# Nanobody substitutions against a bacterial lipoyl-binding domain

The surface covered by the binder was a patch of short strands and flanking loops on a bacterial lipoyl-binding domain-containing protein, with both charged and hydrophobic side chains. The binder was a nanobody, whose three recognition loops are called CDR1, CDR2 and CDR3. All structures and outcomes here were computed, and none was confirmed by experiment.

Target sequence: MFVDVTVPQFAEGATRIKLNRWLCAVGDQVAEAQEIAEATTDKIAVSIEAPAAGRLAEILIEPGEAVSVGQAIGRIETT

Starting nanobody: QVQLQESGGGLVQAGGSLRLSCAASGSRGVFAFMGWYRQAPGKQRELVAHSDFFGDPDYADSVKGRFTISRDNAKNTVYLQMNSLKPEDTAVYYCNAEKIRGLDRTDEYWGQGTQVTVSS

Folding the sequences together gives this model.
């Protein structure tokens, strides 16, 4: 079973979100709420959390690429 | 669990310098803000310096021109270079860091503090 890692809304009116880096690699085990990616806006840097415990199965967005609120950037394989 | 550990405090003569460091452990994530507060006995804790992720500083008026904040995002570490120290700078200096995880989801962390004593 797979769960998408999505970009949350970090602040009202935040725009120009870019993925800065991944804190995990494909194959790593992650816990629910674990910080697994870092994003920046034109105002702040923020962390993106794993939505569930499991294994990071896919990375869909590479560092430096623009992303939008709600966009899937990776997938976690749960049990 | 996030832990902030200060170092670099101590006793110094007036006019001297100290460099404080604060390293964050227990988290690989990003801190949107890192900074320093201080509290002298019998006084309220006050902001000394604050840095956003991009290195943009904000200083208390009492330290402008004497103190410089910087951070190393790769090490989750913030520094405070304190020059031209005065007896009035004597206080416990606390590291502070903030994470932003979403709308109205801000987590704040504090170190245990490091004593800075400036003698004449």
């Amino acid at each position: 079973m797979f769960v998408d890692v999505t970009v949350p809304q970090f602040a009202e009116g935040a725009t120009r979100i870019k993925l800065n880096r991944w804190l995990c690699a494909v194959g790593d085990q992650v816990a629910e709420a674990q910080e697994i990616a870092e994003a920046t806006t034109d105002k702040i840097a923020v962390s993106i959390e794993a939505p569930a415990a499991g294994r990071l199965a896919e990375i869909l967005i590479e560092p430096g690429e623009a992303v939008s609120v709600g966009q899937a950037i990776g997938r976690i394989e749960t049990t | 669990q996030v832990q902030l550990q200060e170092s670099g405090g101590g006793l110094v003569q007036a006019g001297g310098s100290l460099r404080l460091s604060c390293a964050a452990s227990g988290s690989r994530g990003v801190f949107a803000f890192m900074g320093w507060y201080r509290q002298a006995p019998g006084k309220q804790r006050e902001l000394v310096a604050h840095s956003d992720f991009f290195g943009d500083p904000d200083y208390a008026d009492s330290v402008k021109g004497r103190f410089t904040i910087s951070r190393d995002n790769a090490k989750n570490t913030v520094y405070l270079q304190m020059n031209s120290l005065k007896p009035e700078d004597t206080a416990v200096y606390y590291c502070n860091a903030e994470k932003i995880r979403g709308l109205d989801r801000t987590d704040e962390y504090w170190g245990q503090g490091t004593q800075v004593t400036v003698s004449s």

Residues were numbered sequentially along each chain, without an antibody numbering scheme. Each trial made one or two substitutions in the parent sequence, meaning the best design up to that point, and was compared with it. The starting nanobody had no reliably predicted position on the target.

## The middle of CDR3

Trial 1 put leucine in place of the binder's Ile100, and the variant was predicted to bind more loosely. Neither version of this CDR3 residue gave a dependable complex, so there were no contacts to explain the difference. The starting design remained the parent sequence.

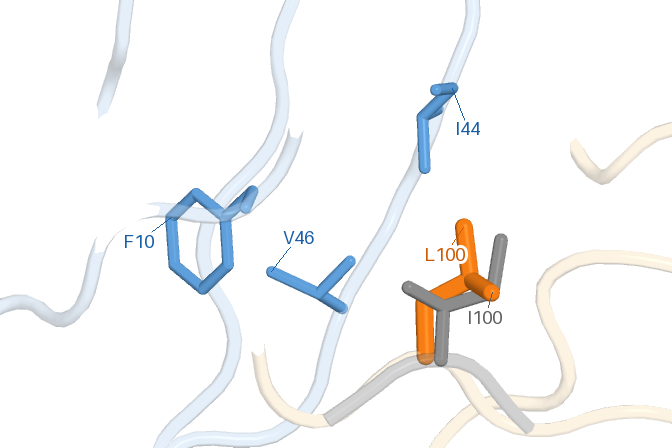
Leucine in place of Ile100 near target Phe10, Ile44 and Val46, with the old side chain gray, the new one orange and the target's residues blue. Dashes in these pictures mark polar contacts in a single prediction; the description keeps to bonds found in a majority of the models.

In trial 2, tryptophan in place of Arg101 was expected to strengthen binding greatly. A well-defined complex appeared, with the tryptophan lying against target Glu35, Ser47, Ile48 and Glu49. Arginine might have seemed the natural partner for those glutamates, but a broad, rigid ring probably made better use of the strand surface and the carbon portions of their side chains. Trp101 entered the parent sequence.

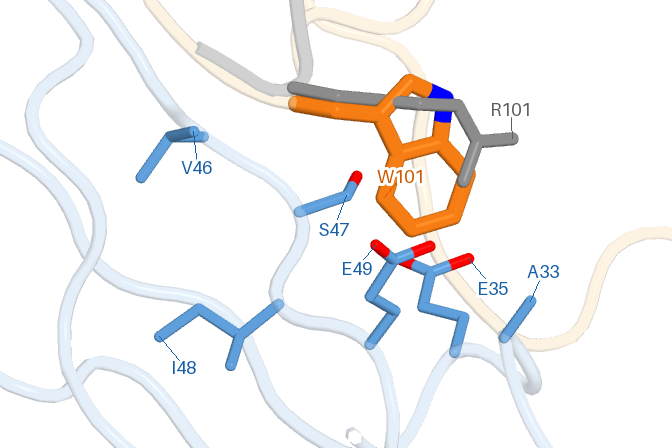
Tryptophan in place of Arg101, with target Glu35, Ser47, Ile48 and Glu49.

## Contacts across all three loops

Trial 3 combined threonine in place of Ser27 with leucine in place of Phe53, and the predicted effect was to weaken binding severely. In the parent sequence, Ser27 of CDR1 had only grazed target Glu35, while Phe53 of CDR2 had rested on target Thr40 and Ala45. The variant could no longer be placed reliably. Loss of the aromatic ring was a plausible cause, although the two substitutions could not be separated. Neither was kept.

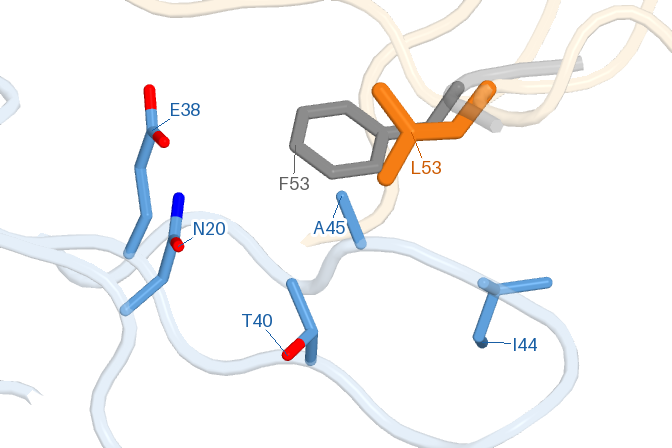
Leucine in place of Phe53, with target Thr40, Ile44 and Ala45.

For trial 4, with asparagine in place of Ser27 and tyrosine in place of Arg105, the model returned greatly impaired binding. Arg105 in CDR3 had formed a salt bridge with target Glu49, which an uncharged tyrosine could not reproduce, and the complex became uncertain. Ser27 had made only its glancing contact with target Glu35, but it changed in both this trial and the previous one and could not be ruled out as a cause. The pair was dropped.

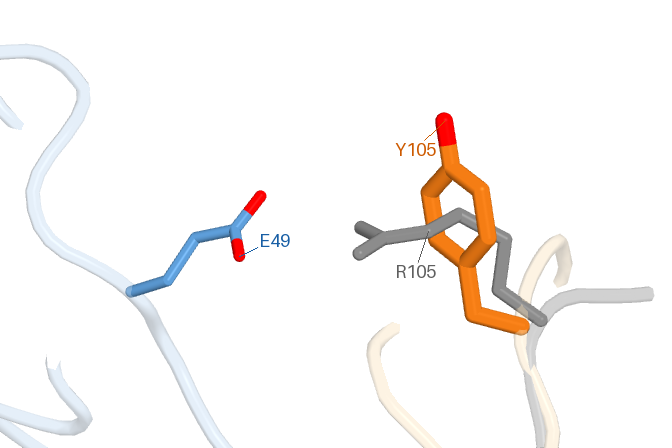
Tyrosine in place of Arg105, laid onto the parent sequence's pose beside target Glu49.

## CDR3 along the target's strand

Our calculations for trial 5 indicated that asparagine in place of Trp101 strongly disfavored complex formation. The binder lost its defined position, and with it the ring's contacts on target Glu35, Ser47, Ile48 and Glu49. A small amide presumably covered too little of that surface. Tryptophan stayed.

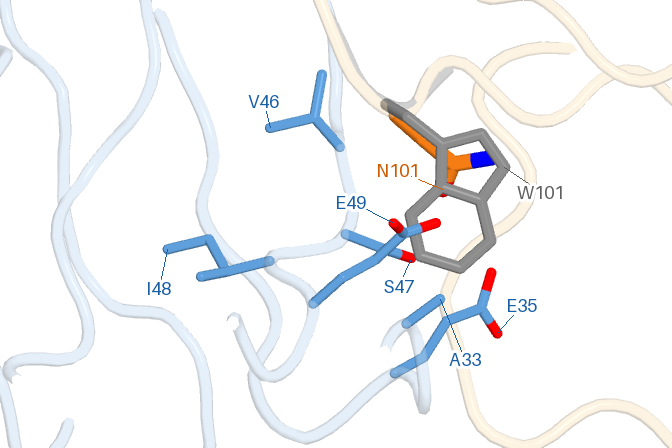
Asparagine in place of Trp101, with target Glu35, Ser47, Ile48 and Glu49.

In trial 6, I judged leucine in place of Gly102 a heavy loss for predicted binding. The glycine had sat in light contact with target Gln9, Phe10 and Val46, which could look like room for a hydrophobic side chain. With leucine, however, no trustworthy arrangement emerged, perhaps because the loop could not accommodate it in the same shape. The substitution was discarded.

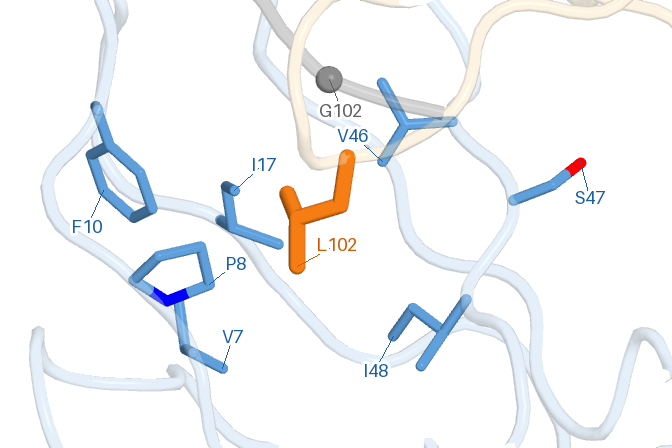
Leucine in place of Gly102, with target Pro8, Phe10, Val46 and Ile48.

With isoleucine in place of Gly102 in trial 7, the binder was predicted to hold the target much more loosely. Where glycine had made only light contact, isoleucine pressed against target Val7, Pro8, Phe10, Val46 and Ile48 and formed a backbone hydrogen bond with target Ser47. Meanwhile, the binder's Leu103 lost its backbone hydrogen bond with target Gln9. The branched side chain may have displaced the loop, though the contacts alone did not account for so large a decline. Gly102 was retained.

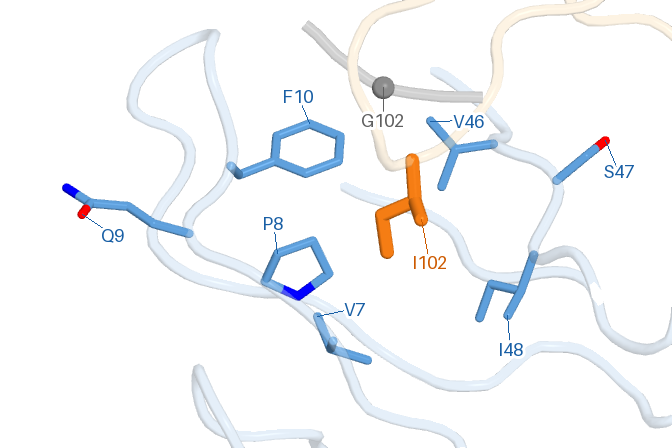
Isoleucine in place of Gly102, with target Val7, Pro8, Phe10, Val46 and Ile48.

## CDR1 from Arg28 to position 32

Serine in place of Val30, in trial 8, was expected to strengthen binding. Valine had reached target Glu38 only through a backbone hydrogen bond. Serine kept that bond and added hydrogen bonds to target Arg21 and Glu38. A hydroxyl can both donate and accept, so it probably suited this oppositely charged pair better than valine's methyl groups. The gain came even though the binder's Phe54 drew away from target Ile44, and Trp101 from target Ile48. Ser30 joined the parent sequence.

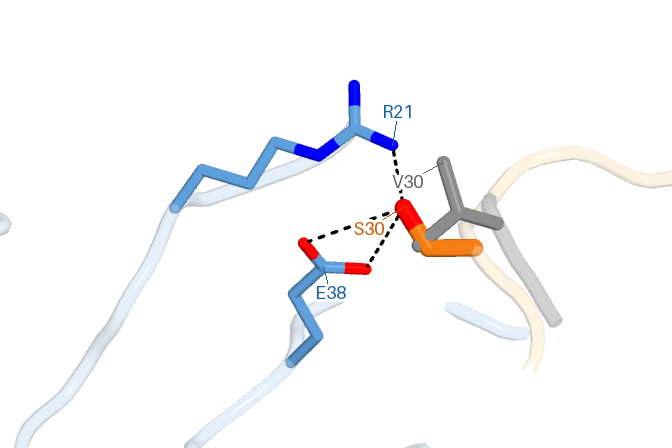
Serine in place of Val30, with target Arg21 and Glu38.

The modelled effect of trial 9, asparagine in place of Arg28, was to leave binding about as it was. Arginine had hydrogen-bonded to the backbone of target Leu23 and Glu35 and lain against target Gln34 and Glu35. Asparagine merely brushed target Arg21 and Leu23, and the binder's Gly29 lost its backbone hydrogen bond to target Glu35. Those contacts apparently contributed little on balance. With no clear gain, Arg28 stayed.

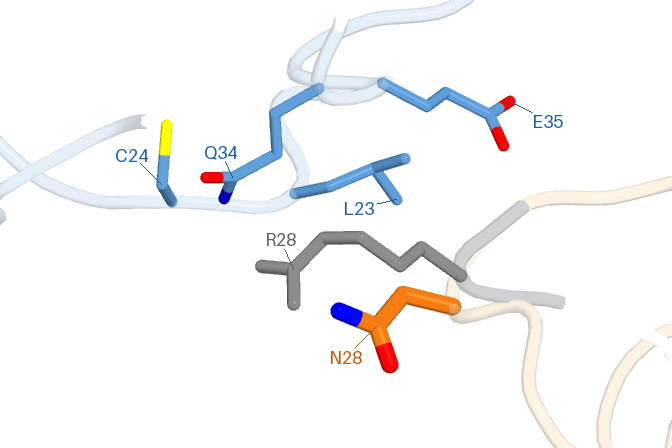
Asparagine in place of Arg28, with target Leu23, Gln34 and Glu35.

For serine in place of Ala32 in trial 10, the model reported improved binding. Alanine had scarcely reached target Ala45, whereas serine sat against it and hydrogen-bonded to its backbone. CDR2 also engaged more closely: the binder's Asp52 met target Lys43, and Phe53 formed a backbone hydrogen bond with the same lysine. The hydroxyl seemed to satisfy an exposed strand edge while adding very little bulk. Ser32 was carried forward.

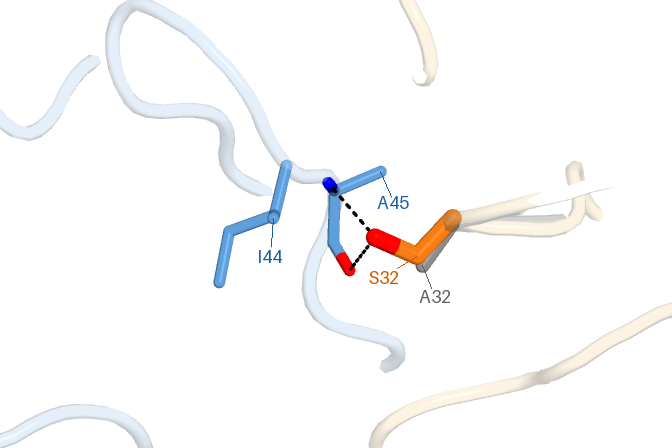
Serine in place of Ala32, with target Ile44 and Ala45.

In trial 11, the calculations indicated that lysine in place of Arg28 was roughly neutral toward complex formation. Lysine kept the positive charge but gave up arginine's contacts with target Leu23, Gln34 and Glu35, making a backbone hydrogen bond to target Arg21 instead. Together with the asparagine result, this suggested a tolerant position. The parent sequence was unchanged.

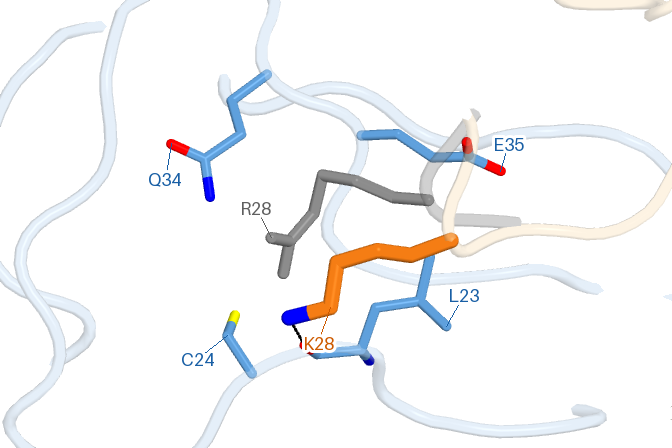
Lysine in place of Arg28, with target Leu23, Gln34 and Glu35.

I rated arginine in place of Ser32, in trial 12, a major setback for predicted binding. Serine's close fit and hydrogen bond at target Ala45 gave way to a complex that could not be modelled with confidence. Since both alanine and serine had been accommodated, the likeliest explanation was a lack of room for a long, charged side chain. Serine was kept.

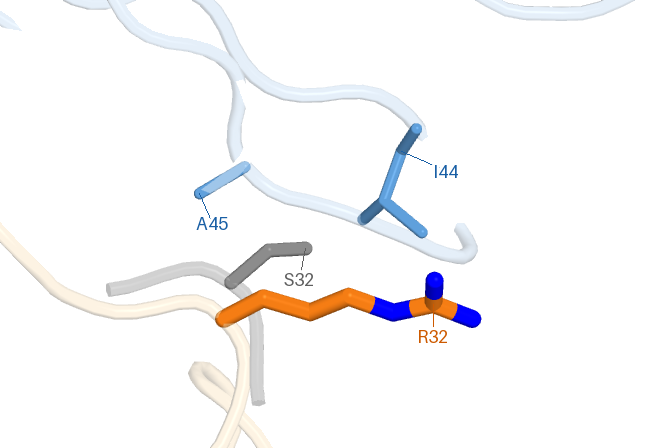
Arginine in place of Ser32, with target Ile44 and Ala45.

Once tyrosine stood in place of Ser30 in trial 13, the binder's computed hold on the target was far looser. The ring lay against target Arg21 and Glu38 and the backbone bond to Glu38 survived, but serine's additional hydrogen bonds were gone. The binder's Ser32 also lost its close fit on target Ala45, and Asp52 and Phe53 lost the contacts with target Lys43 gained in trial 10. The larger residue may have propped this side of the interface open. It was not adopted.

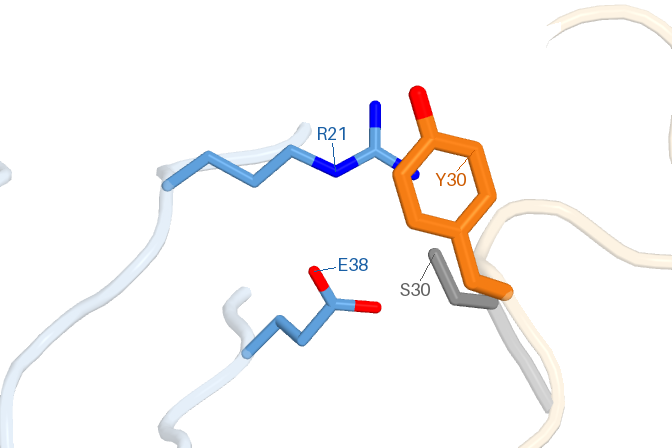
Tyrosine in place of Ser30, with target Arg21 and Glu38.

## Around target Lys43 and Ile44, and across to CDR3

Trial 14 paired aspartate in place of Phe33 with tyrosine in place of Asp52, and was expected to strengthen binding. In CDR1, Phe33 had leaned on target Ile44, which aspartate hardly reached. In CDR2, tyrosine took over the contact with target Lys43, where a ring could lie along the lysine's carbon chain.

The neighboring contacts shifted too. The binder's Ile100 settled against target Ile44, while Phe54 traded its packing against target Thr41 and Lys43 for a backbone hydrogen bond with Lys43. This rearrangement may have produced the gain, but neither substitution could be credited alone. Both entered the parent sequence.

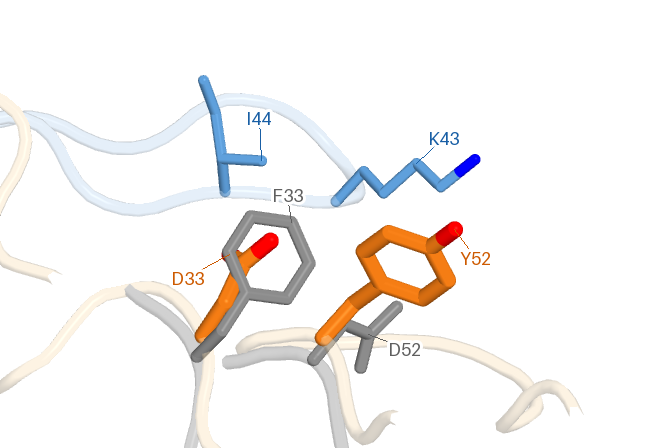
Tyrosine in place of Asp52 and aspartate in place of Phe33, with target Lys43 and Ile44.

Trial 15 placed histidine in place of Tyr52 and arginine in place of Gly102, which together left predicted binding essentially as it was. Histidine preserved the contact with target Lys43. Arginine exchanged glycine's faint contacts with target Gln9 and Phe10 for a salt bridge to target Glu49, while the binder's Leu103 stopped resting on target Gln9. Gains and losses may have cancelled. Size alone therefore seemed not to explain the earlier results at position 102, since a long, flexible side chain was tolerated in this pairing. Neither substitution was kept.

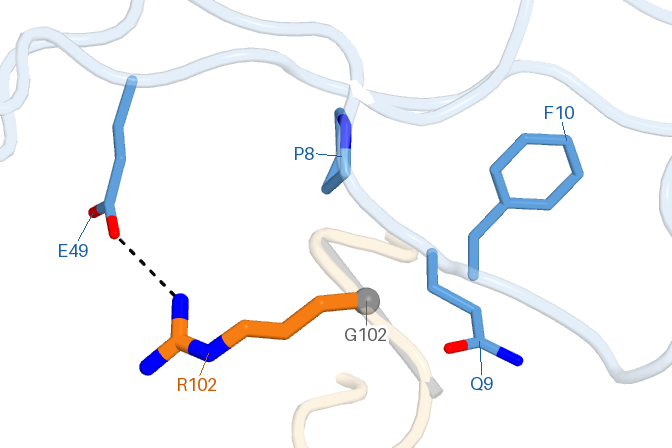
Arginine in place of Gly102, with target Gln9, Phe10 and Glu49.

For trial 16, alanine in place of Phe53, the model showed impaired binding. Alanine kept the backbone hydrogen bond with target Lys43 and the contact with target Ile44, but no longer reached target Thr40 or Ala45. The binder's Ser30 also lost a hydrogen bond to target Glu38, and renewed contact between Phe54 and target Lys43 did not compensate. The ring appeared to supply coverage that the backbone bond could not replace, and Phe53 stayed.

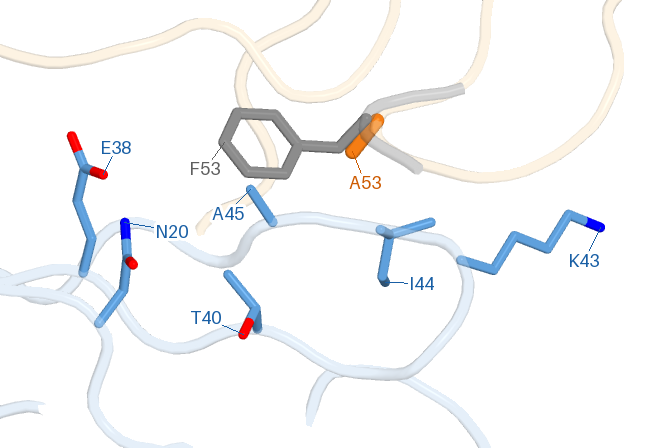
Alanine in place of Phe53, with target Thr40, Lys43, Ile44 and Ala45.

## The strand contacts of CDR1 and CDR3

Trial 17 introduced lysine in place of Ser30 and asparagine in place of Ile100, which our calculations indicated strongly disfavored complex formation. Ser30 had linked target Arg21 and Glu38, and Ile100 had covered target Ile44 while pairing its backbone with target Ser47. The variant had no dependable placement. Lysine might have crowded or repelled the arginine, and asparagine would have been a poor partner for the hydrophobic Ile44, so either could have been responsible. Both were dropped.

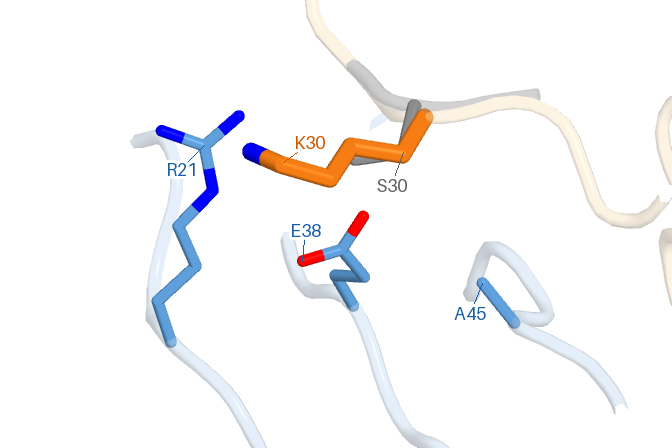
Lysine in place of Ser30, with target Arg21, Glu38 and Ala45.

In trial 18, I counted serine in place of Trp101 a loss for predicted binding. Serine still touched target Ser47 but could not extend to target Glu35 or Glu49, and the binder's Gly29 lost its backbone hydrogen bond to target Glu35. Unlike the asparagine variant in trial 5, this one kept a defined complex, possibly because the rest of the interface had improved in the meantime. Tryptophan was retained.

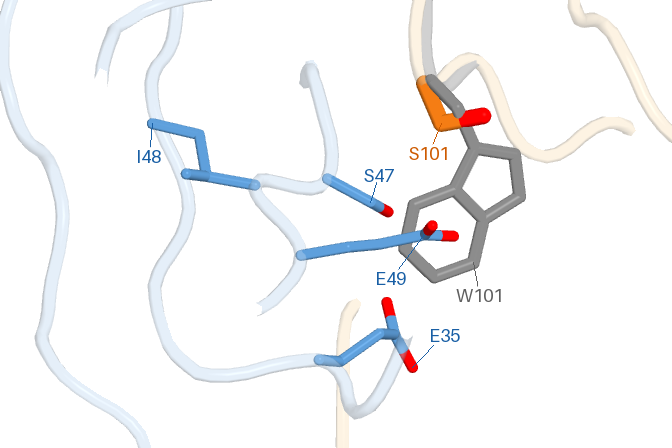
Serine in place of Trp101, with target Glu35, Ser47, Ile48 and Glu49.

## The complete interface

The best design was the parent sequence established in trial 14, carrying Ser30, Ser32, Asp33, Tyr52 and Trp101. It formed a confidently modelled complex and was predicted to bind far better than the starting nanobody.

Final nanobody: QVQLQESGGGLVQAGGSLRLSCAASGSRGSFSDMGWYRQAPGKQRELVAHSYFFGDPDYADSVKGRFTISRDNAKNTVYLQMNSLKPEDTAVYYCNAEKIWGLDRTDEYWGQGTQVTVSS

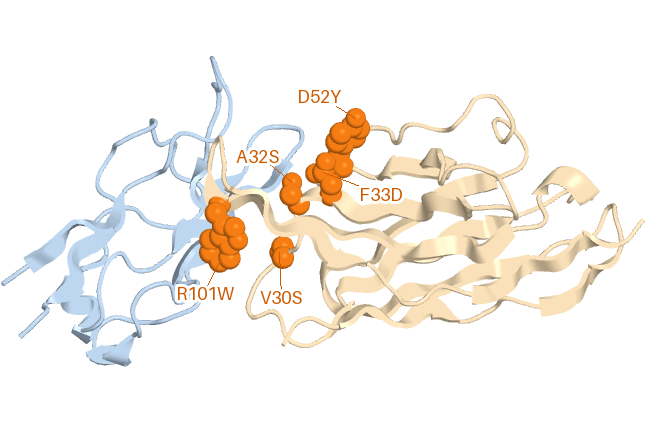
The whole final complex, with the target pale blue, the binder pale orange and the side chains that differ from the start shown as orange spheres.

The predictions favored a binder that followed the target's strand from Lys43 to Glu49, with aromatic side chains toward both ends. Tryptophan at binder position 101, over target Glu35, Ser47 and Glu49, made the largest difference. Phenylalanine at 53 covered target Thr40, Ile44 and Ala45. Between them, small hydroxyl side chains were preferred: serine at 30 for target Arg21 and Glu38, and serine at 32 for the backbone of target Ala45. Tyr52 against target Lys43 and Asp33 were supported only as a pair.

Backbone hydrogen bonds tied binder Phe53 and Phe54 to target Lys43, Ile100 to target Ser47, and Leu103 to target Gln9. Ile100 and Leu103 also supplied hydrophobic contact, on target Ile44 and around target Phe10 respectively. Binder Lys99 and Arg105 formed salt bridges with target Glu35 and Glu49, though neither was tested alone. Position 28 accepted arginine, lysine or asparagine with little predicted difference.

The predictions argued against bulky side chains at binder positions 30 and 32, against giving up the rings at 53 and 101, and against leucine or isoleucine at 102, even where the larger side chain touched more of the target.